Antibody Fv design against an AsnC family protein

The target is an AsnC family protein from unclassified Candidatus Bathyarchaeota, possibly a single domain of it.

Target sequence (residues written without a prefix): MSERPVKAYILAIVRRGTEHDVAQRIRKFEDVTEVLITYGMWDIAARIETESLGKLDKIITDIRRITEIEQTNTLIGA

Starting Fv (heavy chain H: and light chain L:, each numbered sequentially): VH: DVQLQESGPSLVKPSQTLSLTCSVTGDTSYASGISWIRKFPGNRLEYMGYVHYSGVTGYNPSLKSRISITRDTSKNQYYLDLNSVTTEDTATYYCANRTLKYWGQGTLVTVSA VL: DIVLTQSPATLSVTPGNSVSLSCRASQSINDNLHWYQQKSHESPRLLIKAASQLESGIPSRFSGSGSGTDFTLSINSVETEDFGMYFCQQNFTELLTFGGGTKLEIK

Backbone model:
């Protein structure tokens, strides 16, 4: 088992009017621990805590497939 | 698809306020807020700041004392005010959506006595 | 501020040849790097987002690679409509910054 989980945030800009739907879809990912709808540069901030960088890459890739997401920023914890 | 268009004066005198409007038409769901970017002579691009559709703003610290970005969501219009301009503010000004995918055509503003 | 350094400043190429343009960030920005083309008298056009994701409607001869600090835009078999300025842009921080640009010109 991993003693040091990988922590990350994904920030997203989404099509206007889809914020709640996209946030709910992101919340359904297993390793997503929190999703906020935000105002400002980004519309959504999601916290991910997972076992490995490999799993993180898969989660981020799958989130990016949500068609209403127009742009993301990934912040990977040290 | 969404269209953005800048409008405003092409000539502003030093010490005055530069005021520009960005008008958004088409599918405005692709423009839930606007960024302003300028391109100086010599091809340097500078991000000036944004306003979110909610009214929340963020500004380039180098401009923070002089810049205001606002919006009127009922008109789908966004505004840039830059106070106390100098000749160093001469540039082509663009509005863009927050992802910087959709851009206006740009408007050249010259600051000259 | 995150400084993006593009090289070379000018790149001369004969149509049909392939080129690579470099963008280097002053700190790691993960994959938060985007590429734009700007032709004379036009607005910037988004080509590549998130270092390697080809934007819809952009020809497949464009590709992007890199992560961290070193990024590359590649154009396979340059066409005459590809000449112009190319900029990289980062969104890792709220203060978005652009590289100084690479001018792609006919040899």
């Amino acid at each position: 088992m991993s003693e040091r989980p990988v922590k990350a945030y994904i920030l997203a800009i989404v099509r206007r009017g889809t914020e709640h739907d996209v946030a709910q879809r992101i919340r359904k990912f297993e390793d997503v621990t929190e999703v906020l709808i935000t105002y400002g540069m980004w519309d959504i901030a999601a916290r991910i805590e997972t076992e490995s960088l490999g799993k993180l890459d898969k989660i981020i890739t799958d989130i990016r497939r949500i068609t209403e997401i127009e742009q993301t920023n990934t912040l990977i914890g040290a | 698809d969404v269209q953005l268009q800048e409008s405003g004066p092409s000539l502003v005198k030093p010490s005055q306020t530069l005021s520009l409007t960005c008008s958004v038409t088409g599918d405005t769901s692709y423009a839930s807020g606007i960024s302003w970017i300028r391109k100086f002579p010599g091809n340097r691009l500078e991000y000036m700041g944004y306003v979110h559709y909610s009214g929340v703003t963020g500004y380039n610290p180098s401009l923070k004392s002089r810049i205001s970005i606002t919006r009127d969501t009922s008109k789908n219009q966004y505004y840039l005010d830059l106070n106390s301009v100098t000749t160093e503010d001469t540039a082509t000004y663009y509005c863009a959506n927050r992802t910087l995918k959709y851009w206006g055509q740009g408007t050249l503003v010259t600051v000259s006595a | 501020d995150i400084v993006l350094t593009q090289s070379p400043a000018t790149l001369s190429v004969t149509p049909g040849n392939s080129v690579s343009l470099s963008c280097r960030a002053s700190q790691s920005i993960n994959d938060n790097l985007h590429w734009y083309q700007q032709k004379s008298h036009e607005s910037p056009r988004l080509l590549i987002k998130a270092a390697s994701q080809l934007e819809s409607g952009i020809p497949s001869r464009f590709s992007g690679s890199g992560s961290g600090t070193d990024f590359t835009l590649s154009i396979n078999s340059v066409e005459t409509e590809d000449f112009g300025m190319y900029f990289c842009q980062q969104n890792f921080t709220e203060l978005l910054t652009f590289g100084g640009g690479t001018k792609l010109e006919i040899k």

All structures and binding effects described here are computed predictions rather than measurements.

Candidate 1. L:N32E in CDR-L1 and L:A50V in CDR-L2 are applied to the starting design. L:N32 hydrogen-bonds to N73 and the T74 backbone on a target strand, while L:A50 only grazes R64. With both installed, the Fv is predicted to be an inferior binder. The glutamate rests against N73 without those bonds, the valine makes no lasting contact, and hydrogen bonds to Q71 disappear. A charge that cannot donate hydrogen bonds may suit this strand poorly, though neither edit is tested alone.

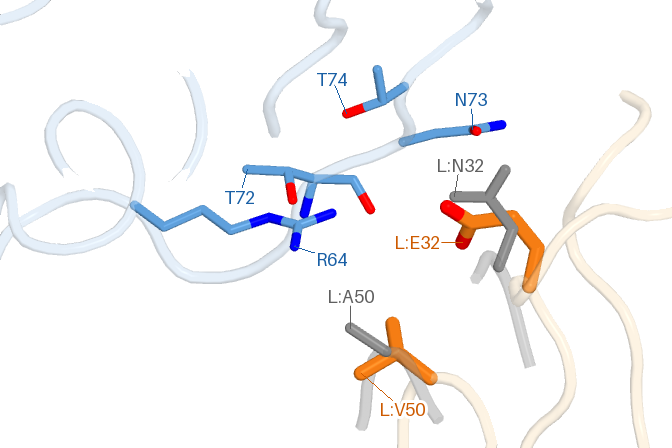
L:N32E and L:A50V near R64, T72, N73 and T74, with old side chains in gray, new ones in orange and target residues in blue. Only one of the repeated predictions is pictured each time, with dashes for its possible hydrogen bonds; the text counts only contacts that most of the models share.

Candidate 2. L:N32Q lengthens the same amide that bonds to N73 and T74. The edit leaves predicted binding about as it is. Glutamine stays against N73 and bonds to the T72 backbone instead, while backbone bonds from H:T99 to Q71 and from L:N91 to N73 drop out. Gains and losses appear to balance, and the starting design remains the current lead.

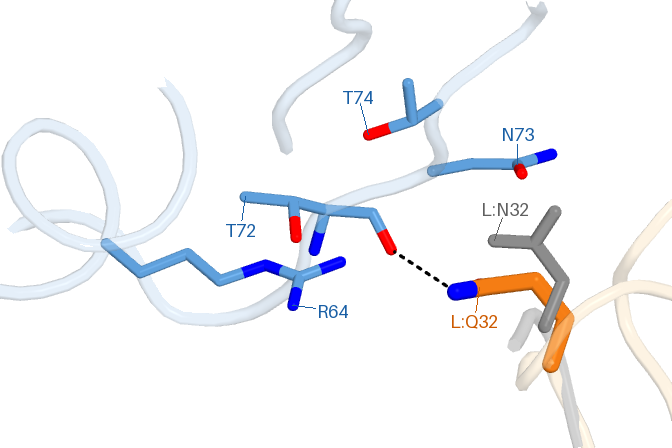
L:N32Q with R64, T72, N73 and T74.

Candidate 3. H:T28S removes a methyl group from a CDR-H1 residue that hydrogen-bonds to R16 in a target loop. With serine present, the modelled hold on the target is much the same. The bond survives, suggesting that the hydroxyl is enough. The edit is not kept.

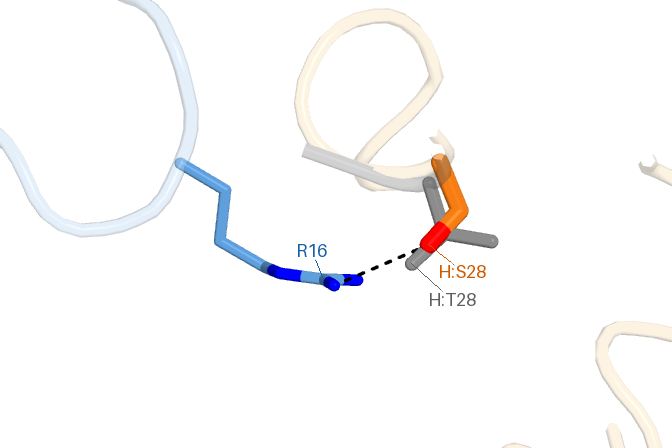
H:T28S beside R16.

Candidate 4. L:T93F puts an aromatic ring at a CDR-L3 position with no persistent target contact. The resulting Fv is expected to be a roughly equivalent binder. The ring reaches L75, but the H:T99 backbone bond to Q71 is lost, perhaps offsetting the nonpolar gain. The current lead stands.

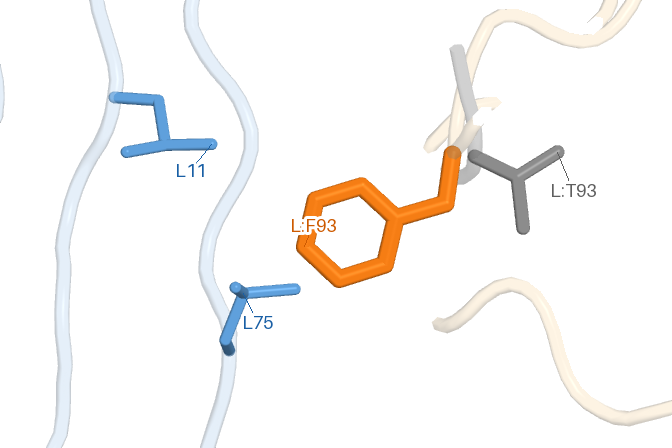
L:T93F with L11 and L75.

Candidate 5. H:H52Y in CDR-H2 is paired with L:D31Y in CDR-L1. H:H52 lies against Y39 and G40 and hydrogen-bonds to D43; L:D31 forms a salt bridge with R64 and bonds to T74. Together the edits weaken predicted binding and are discarded. H:Y52 shifts toward G40 and M41 without bonding to D43, H:Y50 loses its grip on that loop, and L:Y31 finds no stable partner. Crowding at the loop or the lost polar pairings could be responsible.

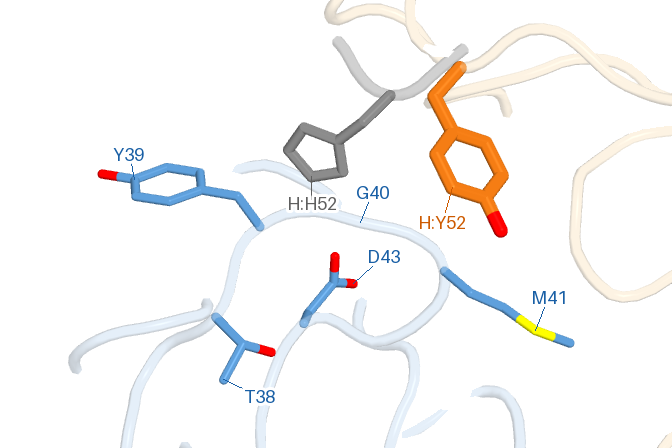
H:H52Y with T38, Y39, G40, M41 and D43.

Candidate 6. H:S54I replaces a small polar CDR-H2 residue that sits against Y39. With isoleucine present, the binder's hold is predicted to tighten. The larger nonpolar side chain probably covers the Y39 ring better, and neighboring H:Y53 gains a hydrogen bond to E19 on a target helix. The H:T28 bond to R16 and some contacts with Q71 are lost. This becomes the current lead.

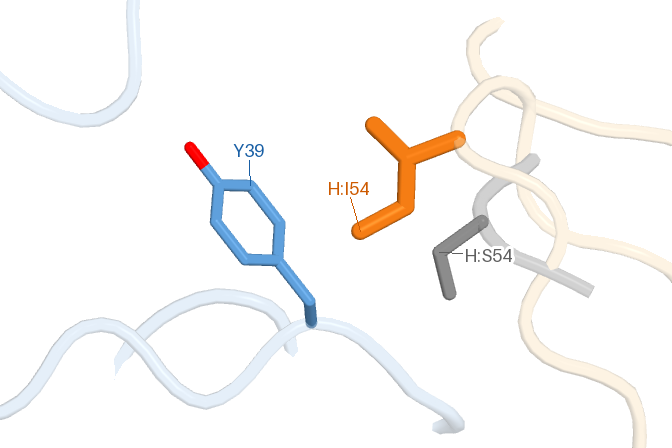
H:S54I beside Y39.

Candidate 7. H:S29P alters a CDR-H1 residue that hydrogen-bonds to R15 and pairs backbone to backbone with R16. With proline installed, the Fv is modelled as a poorer binder and is set aside. The backbone pairing persists, but the ring merely leans on R15. The missing hydroxyl or a stiffer loop may account for the decline.

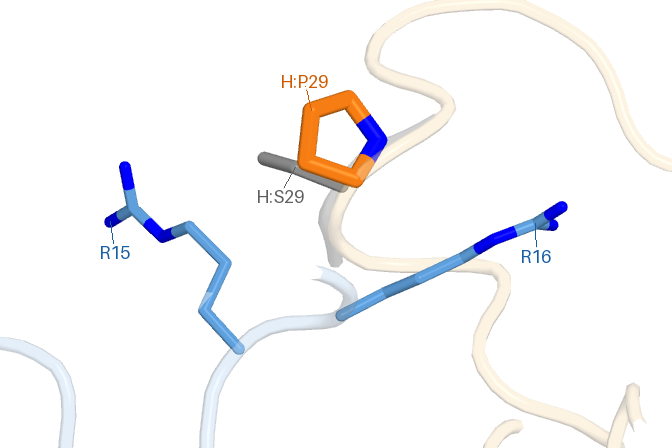
H:S29P with R15 and R16.

Candidate 8. L:N32Q is now applied to the lead carrying H:S54I, where L:N32 bonds to N73 but no longer to T74. The edit strengthens predicted binding and is carried forward. Glutamine again reaches the T72 backbone, L:H34 gains a bond to Q71, and H:H52 meets G40, although some packing around M41 is lost. Unlike in candidate 2, there is no T74 bond to surrender, which may explain the different result.

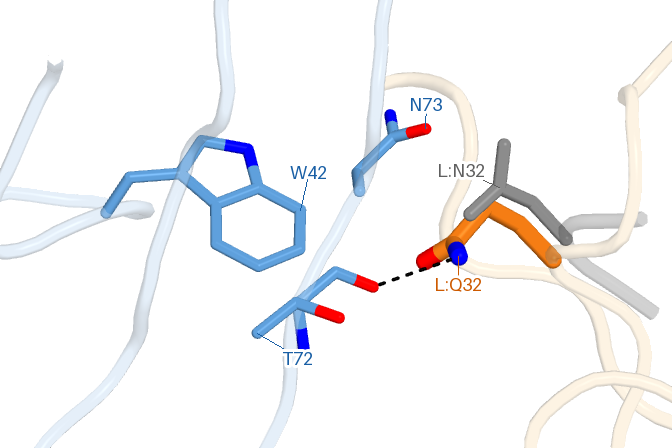
L:N32Q with W42, T72 and N73.

Candidate 9. H:A31Y enlarges a CDR-H1 residue that only brushes R16. With tyrosine present, the computed hold loosens sharply, and the edit is dropped. The ring adds no real contact with R16, while a few contacts appear elsewhere. The contacts do not explain the loss; the loop may accommodate bulk poorly here.

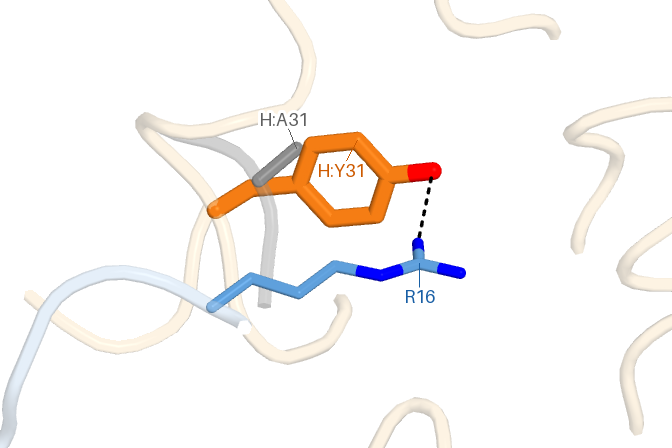
H:A31Y beside R16.

Candidate 10. H:S29A is combined with L:E94L in CDR-L3. In the current lead, H:S29 pairs with the R16 backbone and L:E94 lies against M41. With both installed, the Fv is predicted to be a far inferior binder. Alanine keeps the pairing and touches R15, but leucine hardly reaches M41. Contacts from H:H52 to Y39, H:Y53 to E19 and H:R98 to I13 also go. This suggests a wider shift that cannot be assigned to either edit, and neither is kept.

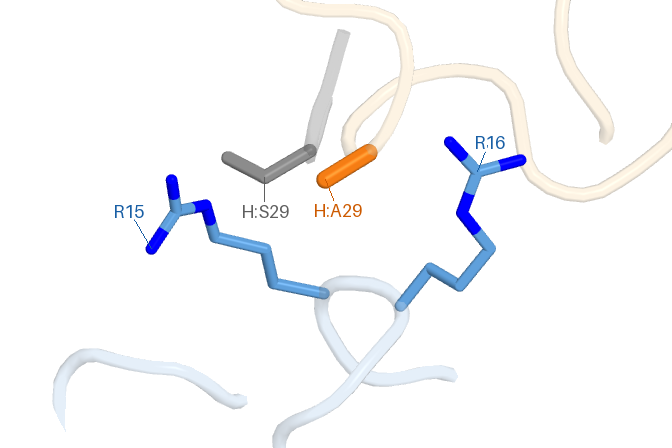
H:S29A with R15 and R16.

Candidate 11. H:G33L adds a side chain at a CDR-H1 position with no regular target contact. The edit weakens modelled binding and is not retained. Leucine presses against G40 and M41, but hydrogen bonds from H:Y50 to the M41 backbone, H:H52 to D43 and H:Y53 to E19 are lost. The added bulk probably pushes CDR-H2 out of position.

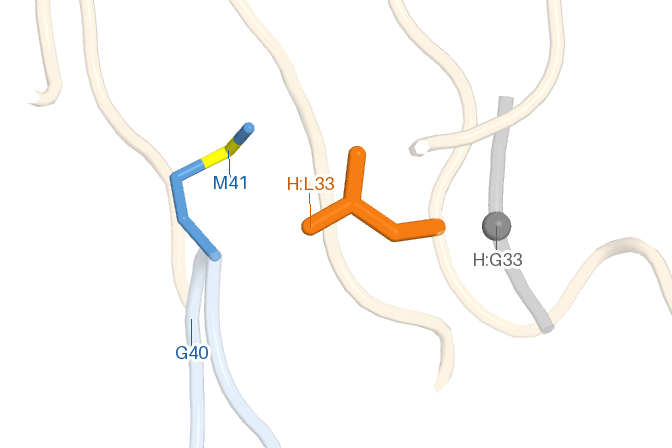
H:G33L with G40 and M41.

Candidate 12. H:Y53E replaces the CDR-H2 tyrosine that rests against R16 and E19 and hydrogen-bonds to E19. With glutamate present, the hold is expected to loosen greatly. A salt bridge to R16 forms, but the E19 contacts vanish and H:H52 leaves Y39 and G40. The new charge pair seems a poor exchange for a ring spanning both residues, and E19 may repel the carboxylate. The current lead keeps tyrosine.

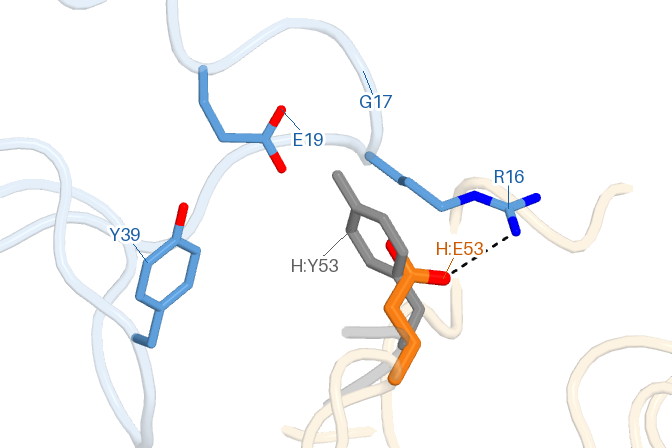
H:Y53E with R16, G17, E19 and Y39.

Candidate 13. H:T28S is tried on the current lead, where threonine only skims R16. With it installed, the Fv is predicted to be a comparable binder. Serine is just as marginal, so the methyl group again appears unimportant. Threonine stays.

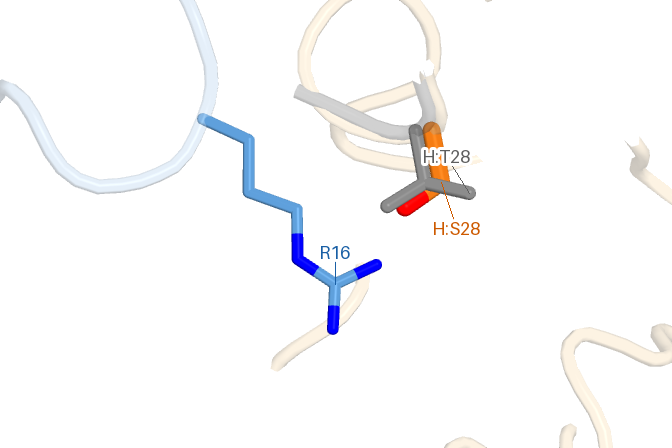
H:T28S beside R16.

Candidate 14. L:N91L and L:T93F change CDR-L3 together. L:N91 makes only glancing contact with M41, W42 and Q71, as does L:T93 with M41. The pair strengthens predicted binding and becomes the current lead. Leucine settles against M41 and W42, while phenylalanine meets L11 and bonds through its backbone to W42. H:Y47 and H:Y50 also close in on M41. Better burial of this nonpolar patch likely outweighs losses such as the L:H34 bond to Q71. L:T93F alone made little difference on the starting design, but L:N91L is never isolated, so the credit belongs to the pair.

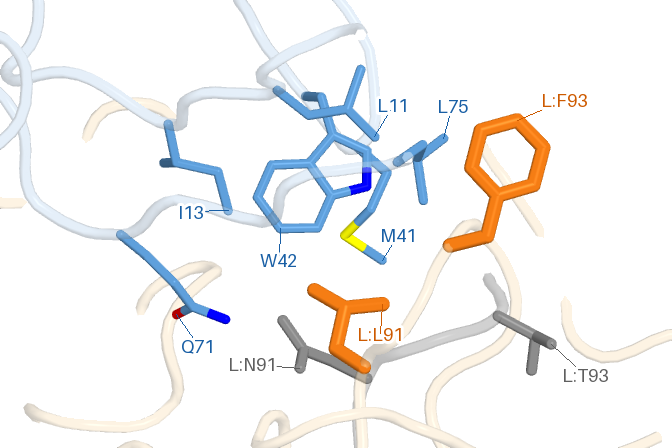
L:N91L and L:T93F with L11, I13, M41, W42, Q71 and L75.

Candidate 15. H:Y50F removes the hydroxyl from a CDR-H2 ring that covers G40 and M41 and hydrogen-bonds to the M41 backbone. With phenylalanine present, the predicted hold stays about level. The packing remains without the bond, suggesting that the ring does most of the work. The edit is not adopted.

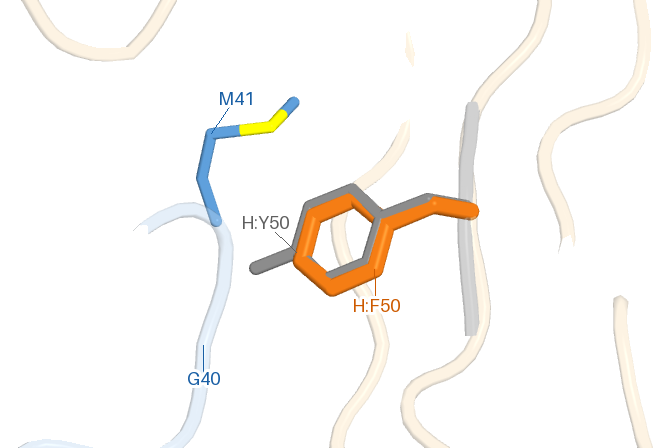
H:Y50F with G40 and M41.

Candidate 16. L:N30G strips away a CDR-L1 side chain that bonds to the T74 backbone. With glycine installed, the Fv is computed to bind about equally well. The contact disappears, so this bond probably adds little over bonding to water. The current lead is unchanged.

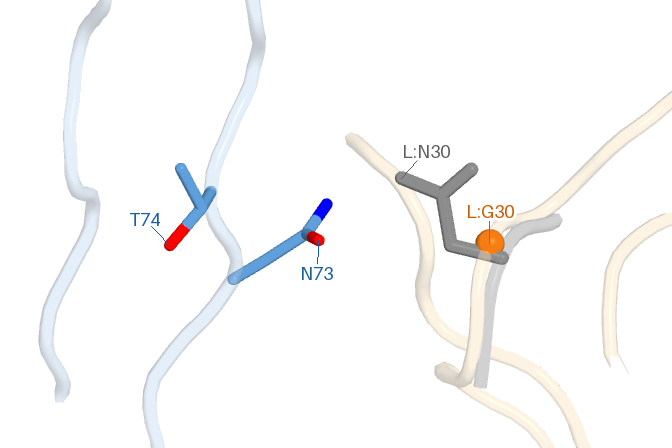
L:N30G with N73 and T74.

Candidate 17. H:S32A changes a CDR-H1 residue that bonds to the V14 backbone and lies against R16. The edit leaves expected binding essentially as it is. Alanine keeps the R16 contact without the bond, so a small side chain seems sufficient. Serine is retained.

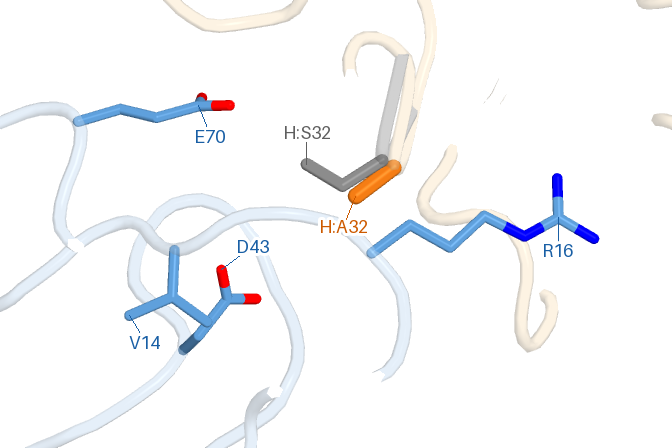
H:S32A with V14, R16, D43 and E70.

Candidate 18. H:A31Y is applied to the current lead, whose alanine still only grazes R16. With tyrosine present, the modelled hold loosens, and the edit is dropped. The ring again gains no real contact. This time H:D27 loses its salt bridge to R15, and H:S29 its bonds to R15 and R16, consistent with bulk disturbing CDR-H1.

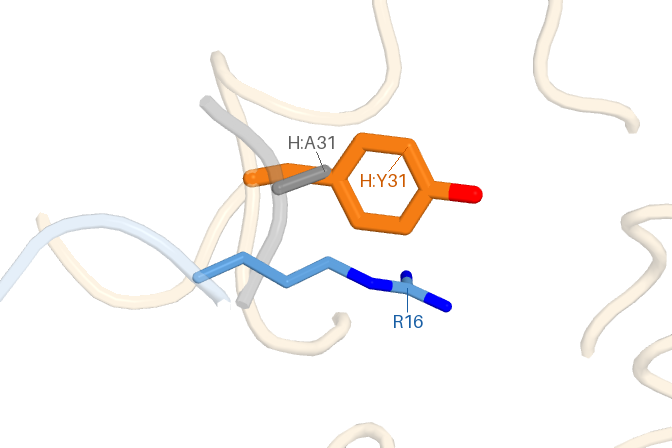
H:A31Y beside R16.

The best design overall is candidate 14, which carries H:S54I, L:N32Q, L:N91L and L:T93F. It is predicted to bind far better than the starting design, with a confidently modelled interface.

Final sequence: VH: DVQLQESGPSLVKPSQTLSLTCSVTGDTSYASGISWIRKFPGNRLEYMGYVHYIGVTGYNPSLKSRISITRDTSKNQYYLDLNSVTTEDTATYYCANRTLKYWGQGTLVTVSA VL: DIVLTQSPATLSVTPGNSVSLSCRASQSINDQLHWYQQKSHESPRLLIKAASQLESGIPSRFSGSGSGTDFTLSINSVETEDFGMYFCQQLFFELLTFGGGTKLEIK

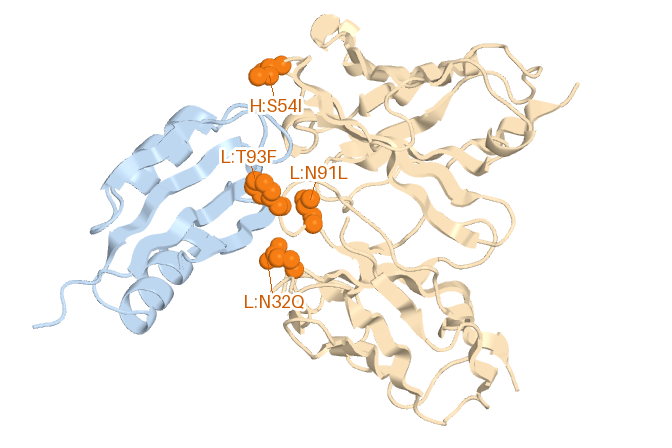
The whole final complex, with the target in pale blue, the binder in pale orange and side chains that differ from the start as orange spheres.

Against this target, the predictions favor nonpolar cover for Y39, M41, W42 and L11: isoleucine at H:54, an aromatic ring at H:50, and leucine at L:91 together with phenylalanine at L:93. Polar contacts flank this patch. H:H52 and H:R98 engage D43, H:Y53 spans R16 and E19, and H:D27, H:S29 and H:Y30 hold R15. Along the Q71 to L75 strand, L:F92 meets N73 and L75, and a neutral amide suits L:32, with glutamine favored once H:S54I is present.

The predictions are largely indifferent to the methyl of H:T28, the hydroxyls of H:S32 and H:Y50, and the side chain of L:N30. They disfavor bulk at H:31 and H:33, proline at H:29 and glutamate at H:53. New contacts that displace the existing hydrogen bonds of CDR-H2 are best avoided.